Biochemist: How does a binder grip a surface made of an exposed strand edge, a few greasy patches and several charged side chains? That is the problem at this site on a bacterial family 2 glycosyltransferase, and the binder is a nanobody.

The target: MRGNLSVGVIVSTYNSPAYLARVLEGYRLQSRYPDELIVADDGSGPETAQVVEEFAARAPFPVRHVWHEDNGFRLAEIRNRAIARAESDYLIFTDGDCVPHPCFVADHARAFRPGSFVTGKRMLVGKDLSPTFLWKGFAGALASCLTGGLSGGHHLVRLPWYNPGKKGIRGLRGCNIAVARADLLEINGFNEQIVGWGREDSELVGRLFALGRSRRETPFSAIVFHLWHPENSRASLEENDRLLKESLESGSYRCPCGIVKE

The starting nanobody: QVQLQESGGGLVQSGGSLRLSCAASRNILRFDEMGWYRQAPGNQRELVASINNKGRTDYVDSVKGRFTISRDIAENTVYLQMNSLNPEDTAVYYCKGIWKGPYYRDYYWGKGTQVTVSS

Co-folded model of the target and the binder:
Amino acid sequence: MRGNLSVGVIVSTYNSPAYLARVLEGYRLQSRYPDELIVADDGSGPETAQVVEEFAARAPFPVRHVWHEDNGFRLAEIRNRAIARAESDYLIFTDGDCVPHPCFVADHARAFRPGSFVTGKRMLVGKDLSPTFLWKGFAGALASCLTGGLSGGHHLVRLPWYNPGKKGIRGLRGCNIAVARADLLEINGFNEQIVGWGREDSELVGRLFALGRSRRETPFSAIVFHLWHPENSRASLEENDRLLKESLESGSYRCPCGIVKE
Amino acid sequence: QVQLQESGGGLVQSGGSLRLSCAASRNILRFDEMGWYRQAPGNQRELVASINNKGRTDYVDSVKGRFTISRDIAENTVYLQMNSLNPEDTAVYYCKGIWKGPYYRDYYWGKGTQVTVSS
Repeated sequence: MRGNLSVGVIVSTYNSPAYLARVLEGYRLQSRYPDELIVADDGSGPETAQVVEEFAARAPFPVRHVWHEDNGFRLAEIRNRAIARAESDYLIFTDGDCVPHPCFVADHARAFRPGSFVTGKRMLVGKDLSPTFLWKGFAGALASCLTGGLSGGHHLVRLPWYNPGKKGIRGLRGCNIAVARADLLEINGFNEQIVGWGREDSELVGRLFALGRSRRETPFSAIVFHLWHPENSRASLEENDRLLKESLESGSYRCPCGIVKE
Repeated sequence: QVQLQESGGGLVQSGGSLRLSCAASRNILRFDEMGWYRQAPGNQRELVASINNKGRTDYVDSVKGRFTISRDIAENTVYLQMNSLNPEDTAVYYCKGIWKGPYYRDYYWGKGTQVTVSS
């Protein structure tokens, strides 16, 4: 299993070409390359396409750019378009403002178990450090924690420990979730009724639980560094909470408004 | 998985010729565009020649008249015939394939083949 597992990375983005370029460079520097990388583009302008094309010229693995027209915050939909084009066994969802640790892909591949999905953690990069942030080794990262430039310093400790039976959605980070592609297809991907910020990750995880999958949490491996940005609008959150509640109460794992419209 | 495999690189004297081959694991007509790029030490990767699925070709000015891109559909192979080589043509040559649609582009690259032109 582990030696033959193909791994895809899906990086979502919207009009943040400088952050995206830095994140993508992190994937060129991985200790284990993904078998494919897909930029799931929520309707960015041409500067984003140029970043992806320039990265693809230097990447030692297939690169895909998937987009749709700029029509608001539709993360679930663009992620579903990326799933539909992905060919790898195991798909990691992350964001174009999340710089991966050099071992990120290798750590995810090591953490995966059949019948499970993996939920990783993030460290937060402060506003002043974000424009220039790169991984510069443990000592550099520790120094940044001590000076207040990075939060969540306990995630710098690397241990082969996982929380293999975590229940519920507490501590879930939508920028660091990995799921077997077969399971994503079985549940019909993300729920596209959820538009605007929030809850698409919780709703997906709820349906993975309904499918009988277990959550494996990785507090000491598979880390991303989330670059600072202004807070997203929370205007959709009340409606998205309602949709999440309906989904959880249905007990159904397959979403009718997902990859395939049913 | 789509794979592109280059061959035909090597050492050649100035004025000489080489023919590069790029074997594809899929029907090459499935690619909307295929082409050759090169990267000399210290430089960015640059386009050399391309061919689309209808057979239309394009070349960078520095190779026009000297290089010819072609394909053999039955062999799933794209070629770059390089004539009148000079030392400035020394680089790693990469095969590229692109699938395009209204809402996607997929980029595939080979691992490269070294071309060295001695004076």

Structural biologist: All structures and binding outcomes here are computed, not measured. Numbering runs sequentially along each chain, not by an antibody scheme. The nanobody's CDR3 lies along the target strand, with binder residues 103, 105 and 107 making backbone hydrogen bonds to target Trp67, His65 and Val63, respectively. This design is our first baseline.

Biochemist: Do G101E and Y103G together weaken the hold?

Structural biologist: Yes, the predicted hold is far weaker, with no reliable pose. Binder Gly101 only grazed target Trp67, while Tyr103 packed against Trp67 and His68. Glycine may loosen the paired backbone, but the glutamate could also be responsible.

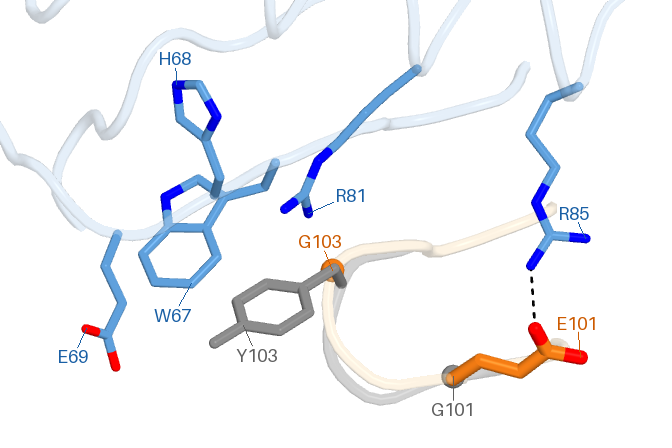
Y103G and G101E near target Trp67 and His68, with old side chains gray, new ones orange and target residues blue. Only one of the repeated predictions is pictured each time, with dashes for its possible hydrogen bonds; the description keeps to bonds found in a majority of the models.

Biochemist: Is Y103D with D106G affinity-enhancing, affinity-reducing or neutral?

Structural biologist: Strongly affinity-reducing in the prediction, and no dependable pose emerges. Besides losing the ring at 103, the binder gives up Asp106, which formed salt bridges with target Arg64 and Arg85. Either loss could matter.

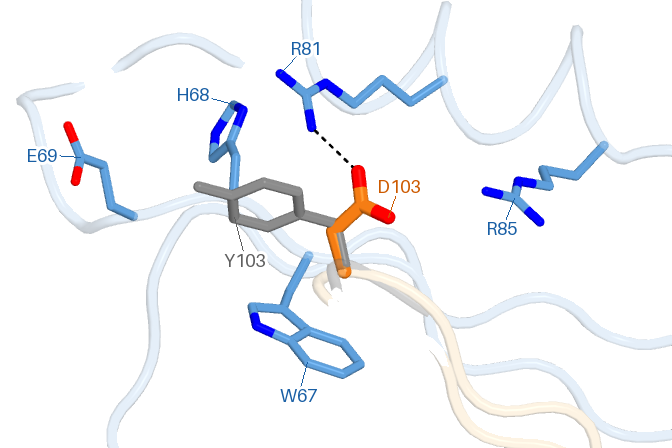
Y103D near target Trp67, His68 and Glu69.

Biochemist: Should I expect Y103H, Y104E and Y107W to change binding?

Structural biologist: Expect a change for the worse. Binder His103 keeps target Trp67 but loses His68. Glu104 forms a salt bridge with target Arg85, while binder Asp106 loses its own, so the acids may compete. Trp107 reaches more of the target, including Val52 and His65, yet the combination still suffers.

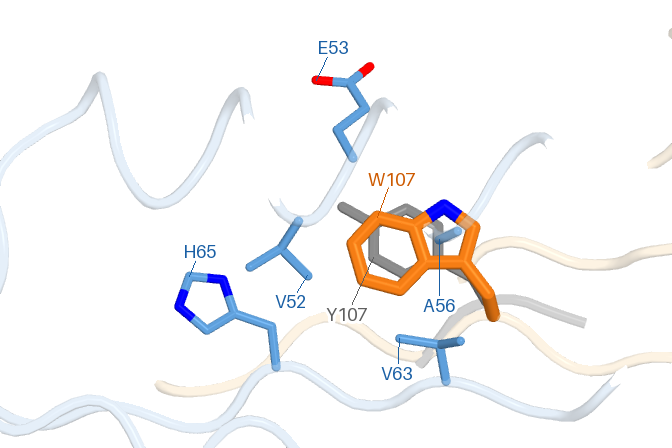
Y107W among target Val52, Glu53, Ala56, Val63 and His65.

Biochemist: What's the likely effect of Y103G with Y107L?

Structural biologist: Likely a large loss in binding, with no trustworthy pose. Binder Tyr107 rested against Glu53 and Ala56 on a target helix. Removing rings from both ends of the paired segment plausibly leaves too little to steady it.

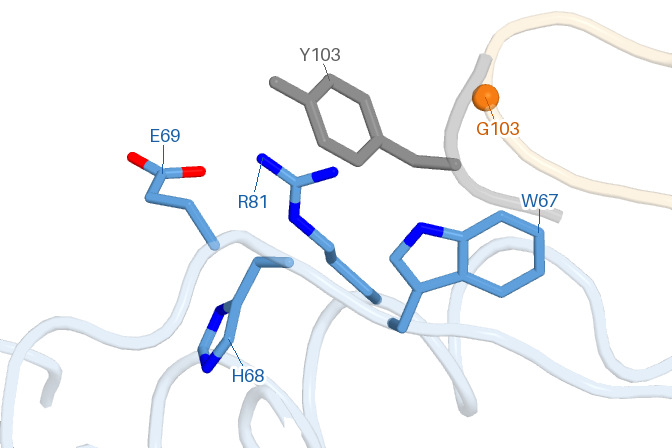
Y103G, overlaid on the earlier design's pose, near target Trp67 and His68.

Biochemist: Does Y104L alone improve on the baseline?

Structural biologist: No, it is predicted to be a big step backward, and the pose becomes uncertain. Binder Tyr104 lay against target Val66 and Arg85. A flat ring can cover a valine and stack with an arginine, which branched leucine presumably does poorly.

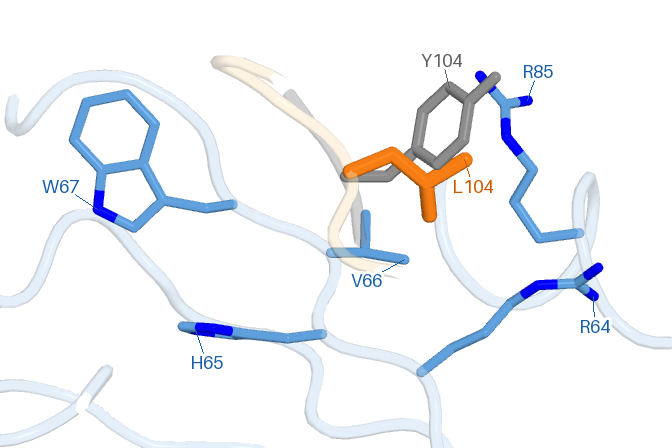
Y104L beside target Val66 and Arg85.

Biochemist: Do Y103W, R105L and Y107I reduce the hold?

Structural biologist: Yes, sharply, according to the prediction, which finds no convincing pose. All three binder residues paired with the target strand, and the old side chains at 103 and 105 both touched target Trp67. I cannot single out a culprit.

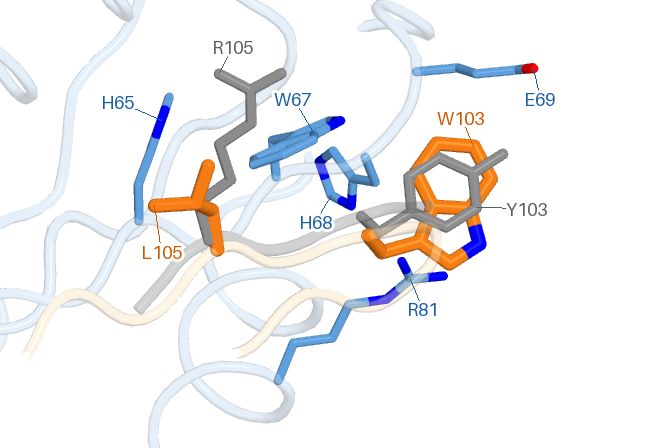
Y103W and R105L around target His65 and Trp67.

Biochemist: How would you classify D106S with Y107W?

Structural biologist: Affinity-reducing, as modelled. Binder Ser106 still touches target Arg64, but both salt bridges are gone. Trp107 adds packing against target Val63 and His65, which either fails to compensate or carries a cost of its own.

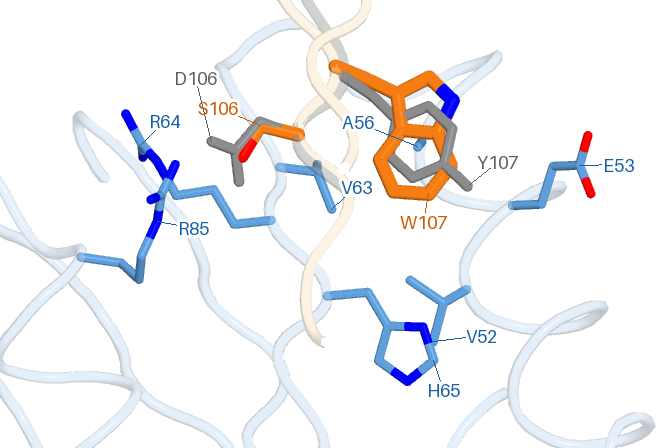
Y107W and D106S with target Val63, Arg64, His65 and Arg85.

Biochemist: Do Y103S, Y104F and R105T leave binding intact?

Structural biologist: They leave predicted binding about intact, and the baseline stays. Binder Ser103 and Thr105 stop packing against target Trp67 but keep their backbone hydrogen bonds. Phe104 still covers target Val66 and Arg85, and binder Gln1 picks up target Glu87. I infer that the ring at 103 and the hydroxyl at 104 are dispensable here.

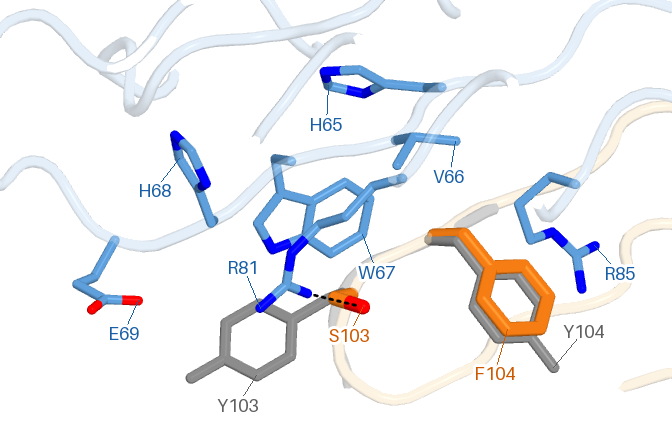
Y103S and Y104F near target Val66, Trp67 and Arg85.

Biochemist: What should come of Y103G, Y104L and Y107K?

Structural biologist: Probably a severe loss in binding, with no settled pose predicted. The binder sheds three rings that packed along the target strand and its flanking helices. Y104L was already damaging alone, so this says little about the other two.

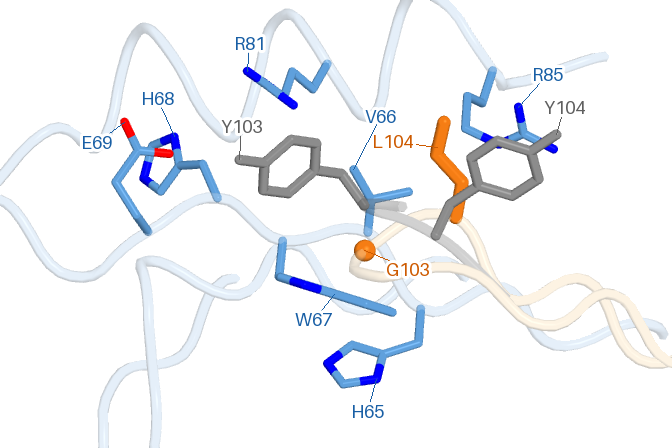
Y103G and Y104L, superimposed on the earlier design's pose, near target Val66, Trp67 and Arg85.

Biochemist: Is Y107M an improvement on the baseline?

Structural biologist: No, a predicted step backward. Binder Met107 keeps the contacts with target Glu53, Ala56 and Val63, and binder Lys96 and Arg105 even gain salt bridges to Glu53. The contacts don't explain the loss, though a flexible chain may fit less snugly than tyrosine's ring.

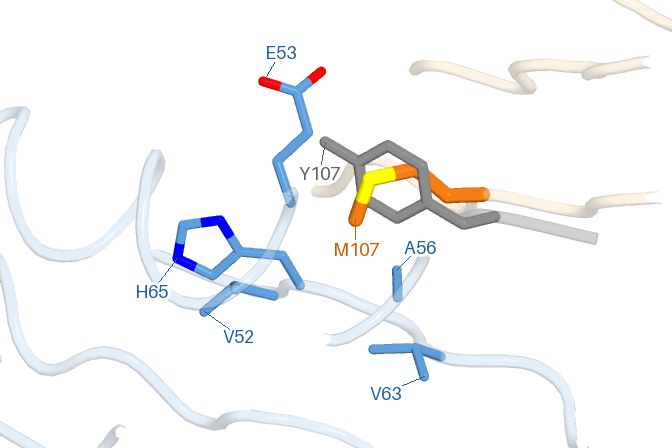
Y107M beside target Glu53, Ala56 and Val63.

Biochemist: Do K96R and Y108W loosen the hold?

Structural biologist: No, the predicted hold becomes firmer, and both mutations enter the baseline. Binder Tyr108 packed against target Pro62 and hydrogen-bonded to Arg64; Trp108 gives up that bond and packs against both. Residue 96 only brushes the target before and after, while binder Pro102 gains a backbone hydrogen bond to target Trp67. The broader ring is a plausible cause, but it isn't tested alone.

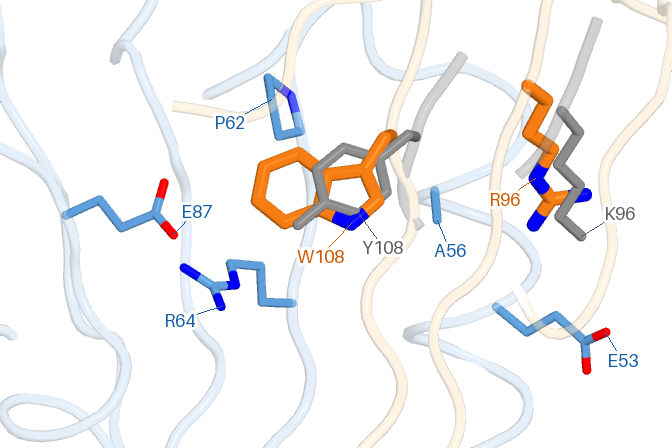
Y108W and K96R with target Glu53, Ala56, Pro62 and Arg64.

Biochemist: Is R105I enhancing, reducing or neutral for affinity?

Structural biologist: Affinity-enhancing in the prediction, so it joins the baseline. Like the arginine, binder Ile105 pairs with target His65 and packs against Trp67, although binder Pro102 loses its new bond. Isoleucine favors strand geometry and offers the indole a nonpolar partner, which may explain the gain.

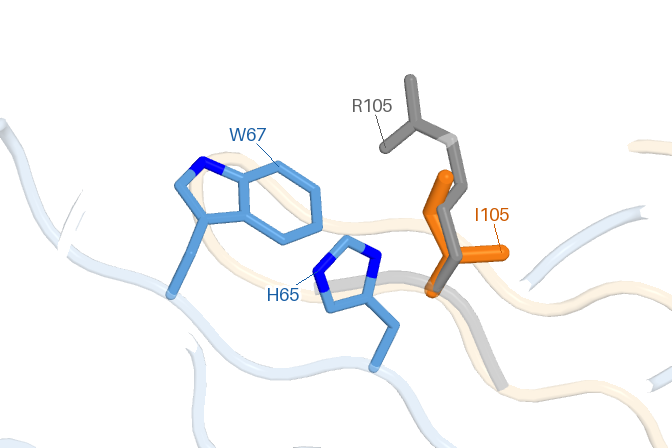
R105I next to target His65 and Trp67.

Biochemist: Should R96H with Y104K alter binding?

Structural biologist: Yes, predicted binding is much worse, and no credible pose remains. Binder Arg96 only skimmed the target helix, whereas Tyr104 covered target Val66 and Arg85. I suspect the lysine, which removes the ring and brings positive charge toward an arginine.

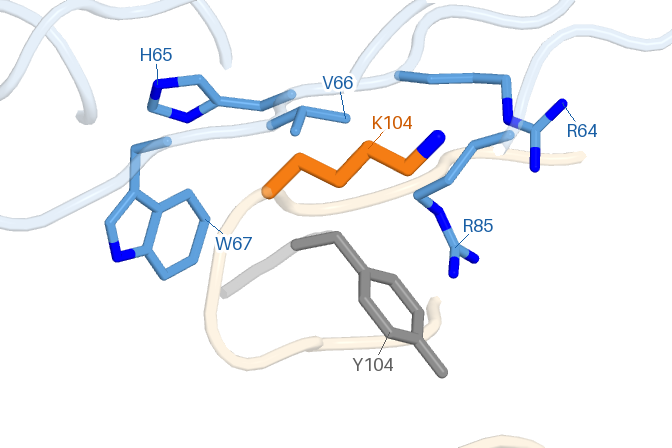
Y104K, placed on the earlier design's pose, near target Val66 and Arg85.

Biochemist: What's the likely effect of R96K with Y107W?

Structural biologist: Likely a large loss in binding, though a pose persists. Restored binder Lys96 just grazes target Ala57, and Trp107 adds target Val52 and His65 to the tyrosine's contacts. Every design with Trp107 has fared worse, so it may be too bulky, but it always comes with other mutations.

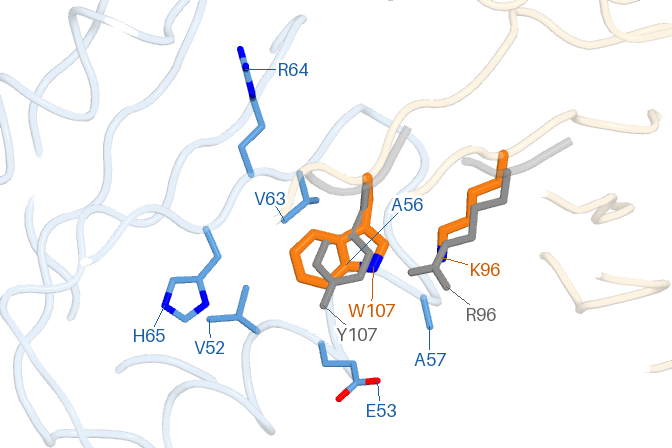
Y107W and R96K near target Val52, Glu53, Ala56, Ala57 and His65.

Biochemist: Does Y104W beat the baseline?

Structural biologist: No, the two are predicted to be roughly equal, so it isn't adopted. Binder Trp104 covers target Val66 and Arg85 as tyrosine did, while binder Tyr103 slips off target His68. The patch seems to accept a larger ring without rewarding it.

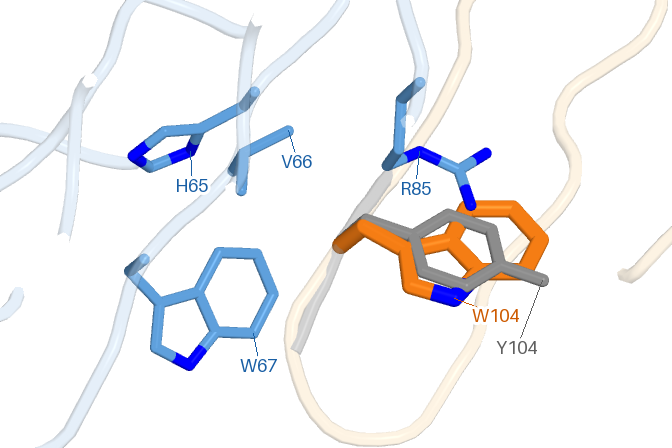
Y104W against target Val66 and Arg85.

Biochemist: Do R96Y, P102A and Y104H reduce the hold?

Structural biologist: Yes, the modelled hold is reduced. Binder Tyr96 makes no lasting target contact, and Ala102, like the proline, hardly reaches target Trp67. His104 keeps its packing and adds a hydrogen bond to target Arg85, but framework Trp109 loses one to target Ala59. The smaller, more polar ring may contribute, as may either other mutation.

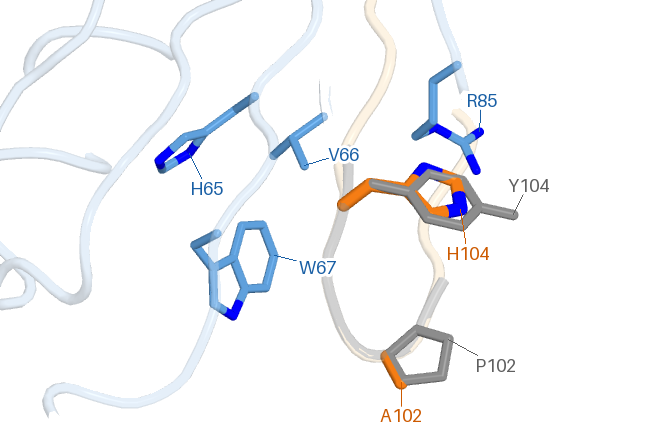
Y104H and P102A near target Val66, Trp67 and Arg85.

Biochemist: Should I expect W99I, Y103Q and Y104W to change binding?

Structural biologist: Expect a change for the better, and all three are kept. Binder Gln103 gives up packing against target His68 and Glu69, holds onto Trp67, and gains a hydrogen bond to target Arg81. Trp104 keeps the tyrosine's contacts, and residue 99 has no stable target contact either way. Since Y104W alone was neutral, the glutamine is an appealing explanation, but an indirect effect of Ile99 remains possible.

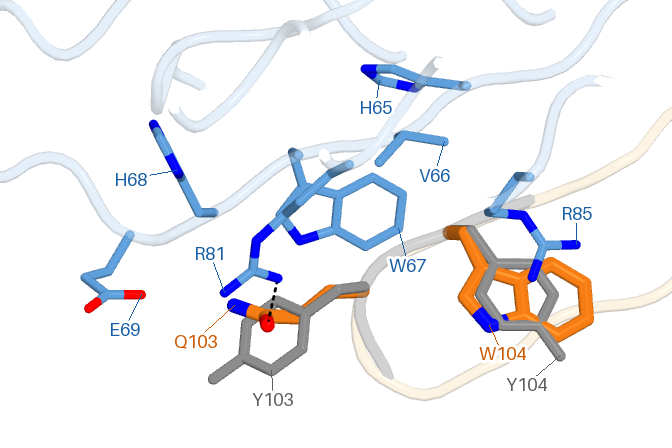
Y103Q and Y104W with target Val66, Trp67, Arg81 and Arg85.

Biochemist: Which design is best overall?

Structural biologist: That one, carrying K96R, W99I, Y103Q, Y104W, R105I and Y108W. It is predicted to bind far better than the start, with a confidently modelled interface.

Its sequence: QVQLQESGGGLVQSGGSLRLSCAASRNILRFDEMGWYRQAPGNQRELVASINNKGRTDYVDSVKGRFTISRDIAENTVYLQMNSLNPEDTAVYYCRGIIKGPQWIDYWWGKGTQVTVSS

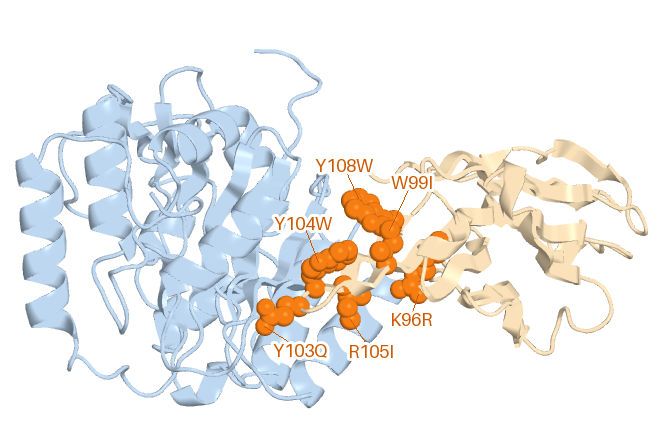
The final complex, with the target pale blue, the binder pale orange and side chains that differ from the start as orange spheres.

Biochemist: So what does this target want from a binder?

Structural biologist: The predictions favor a CDR3 paired with the target strand through binder positions 103, 105 and 107. They favor a large aromatic ring at 104 over target Val66 and Arg85, isoleucine at 105 against Trp67, and tyrosine at 107 against Glu53 and Ala56. With less certainty, because these were only changed alongside other positions, they favor glutamine at 103 toward target Arg81, aspartate at 106 between Arg64 and Arg85, and tryptophan at 108 over Pro62 and Arg64.

They disfavor leucine at 104 and methionine at 107 and, judging from combinations, glycine at 103, a charge at 104 and tryptophan at 107. Extra contacts or salt bridges are not enough by themselves to improve predicted binding.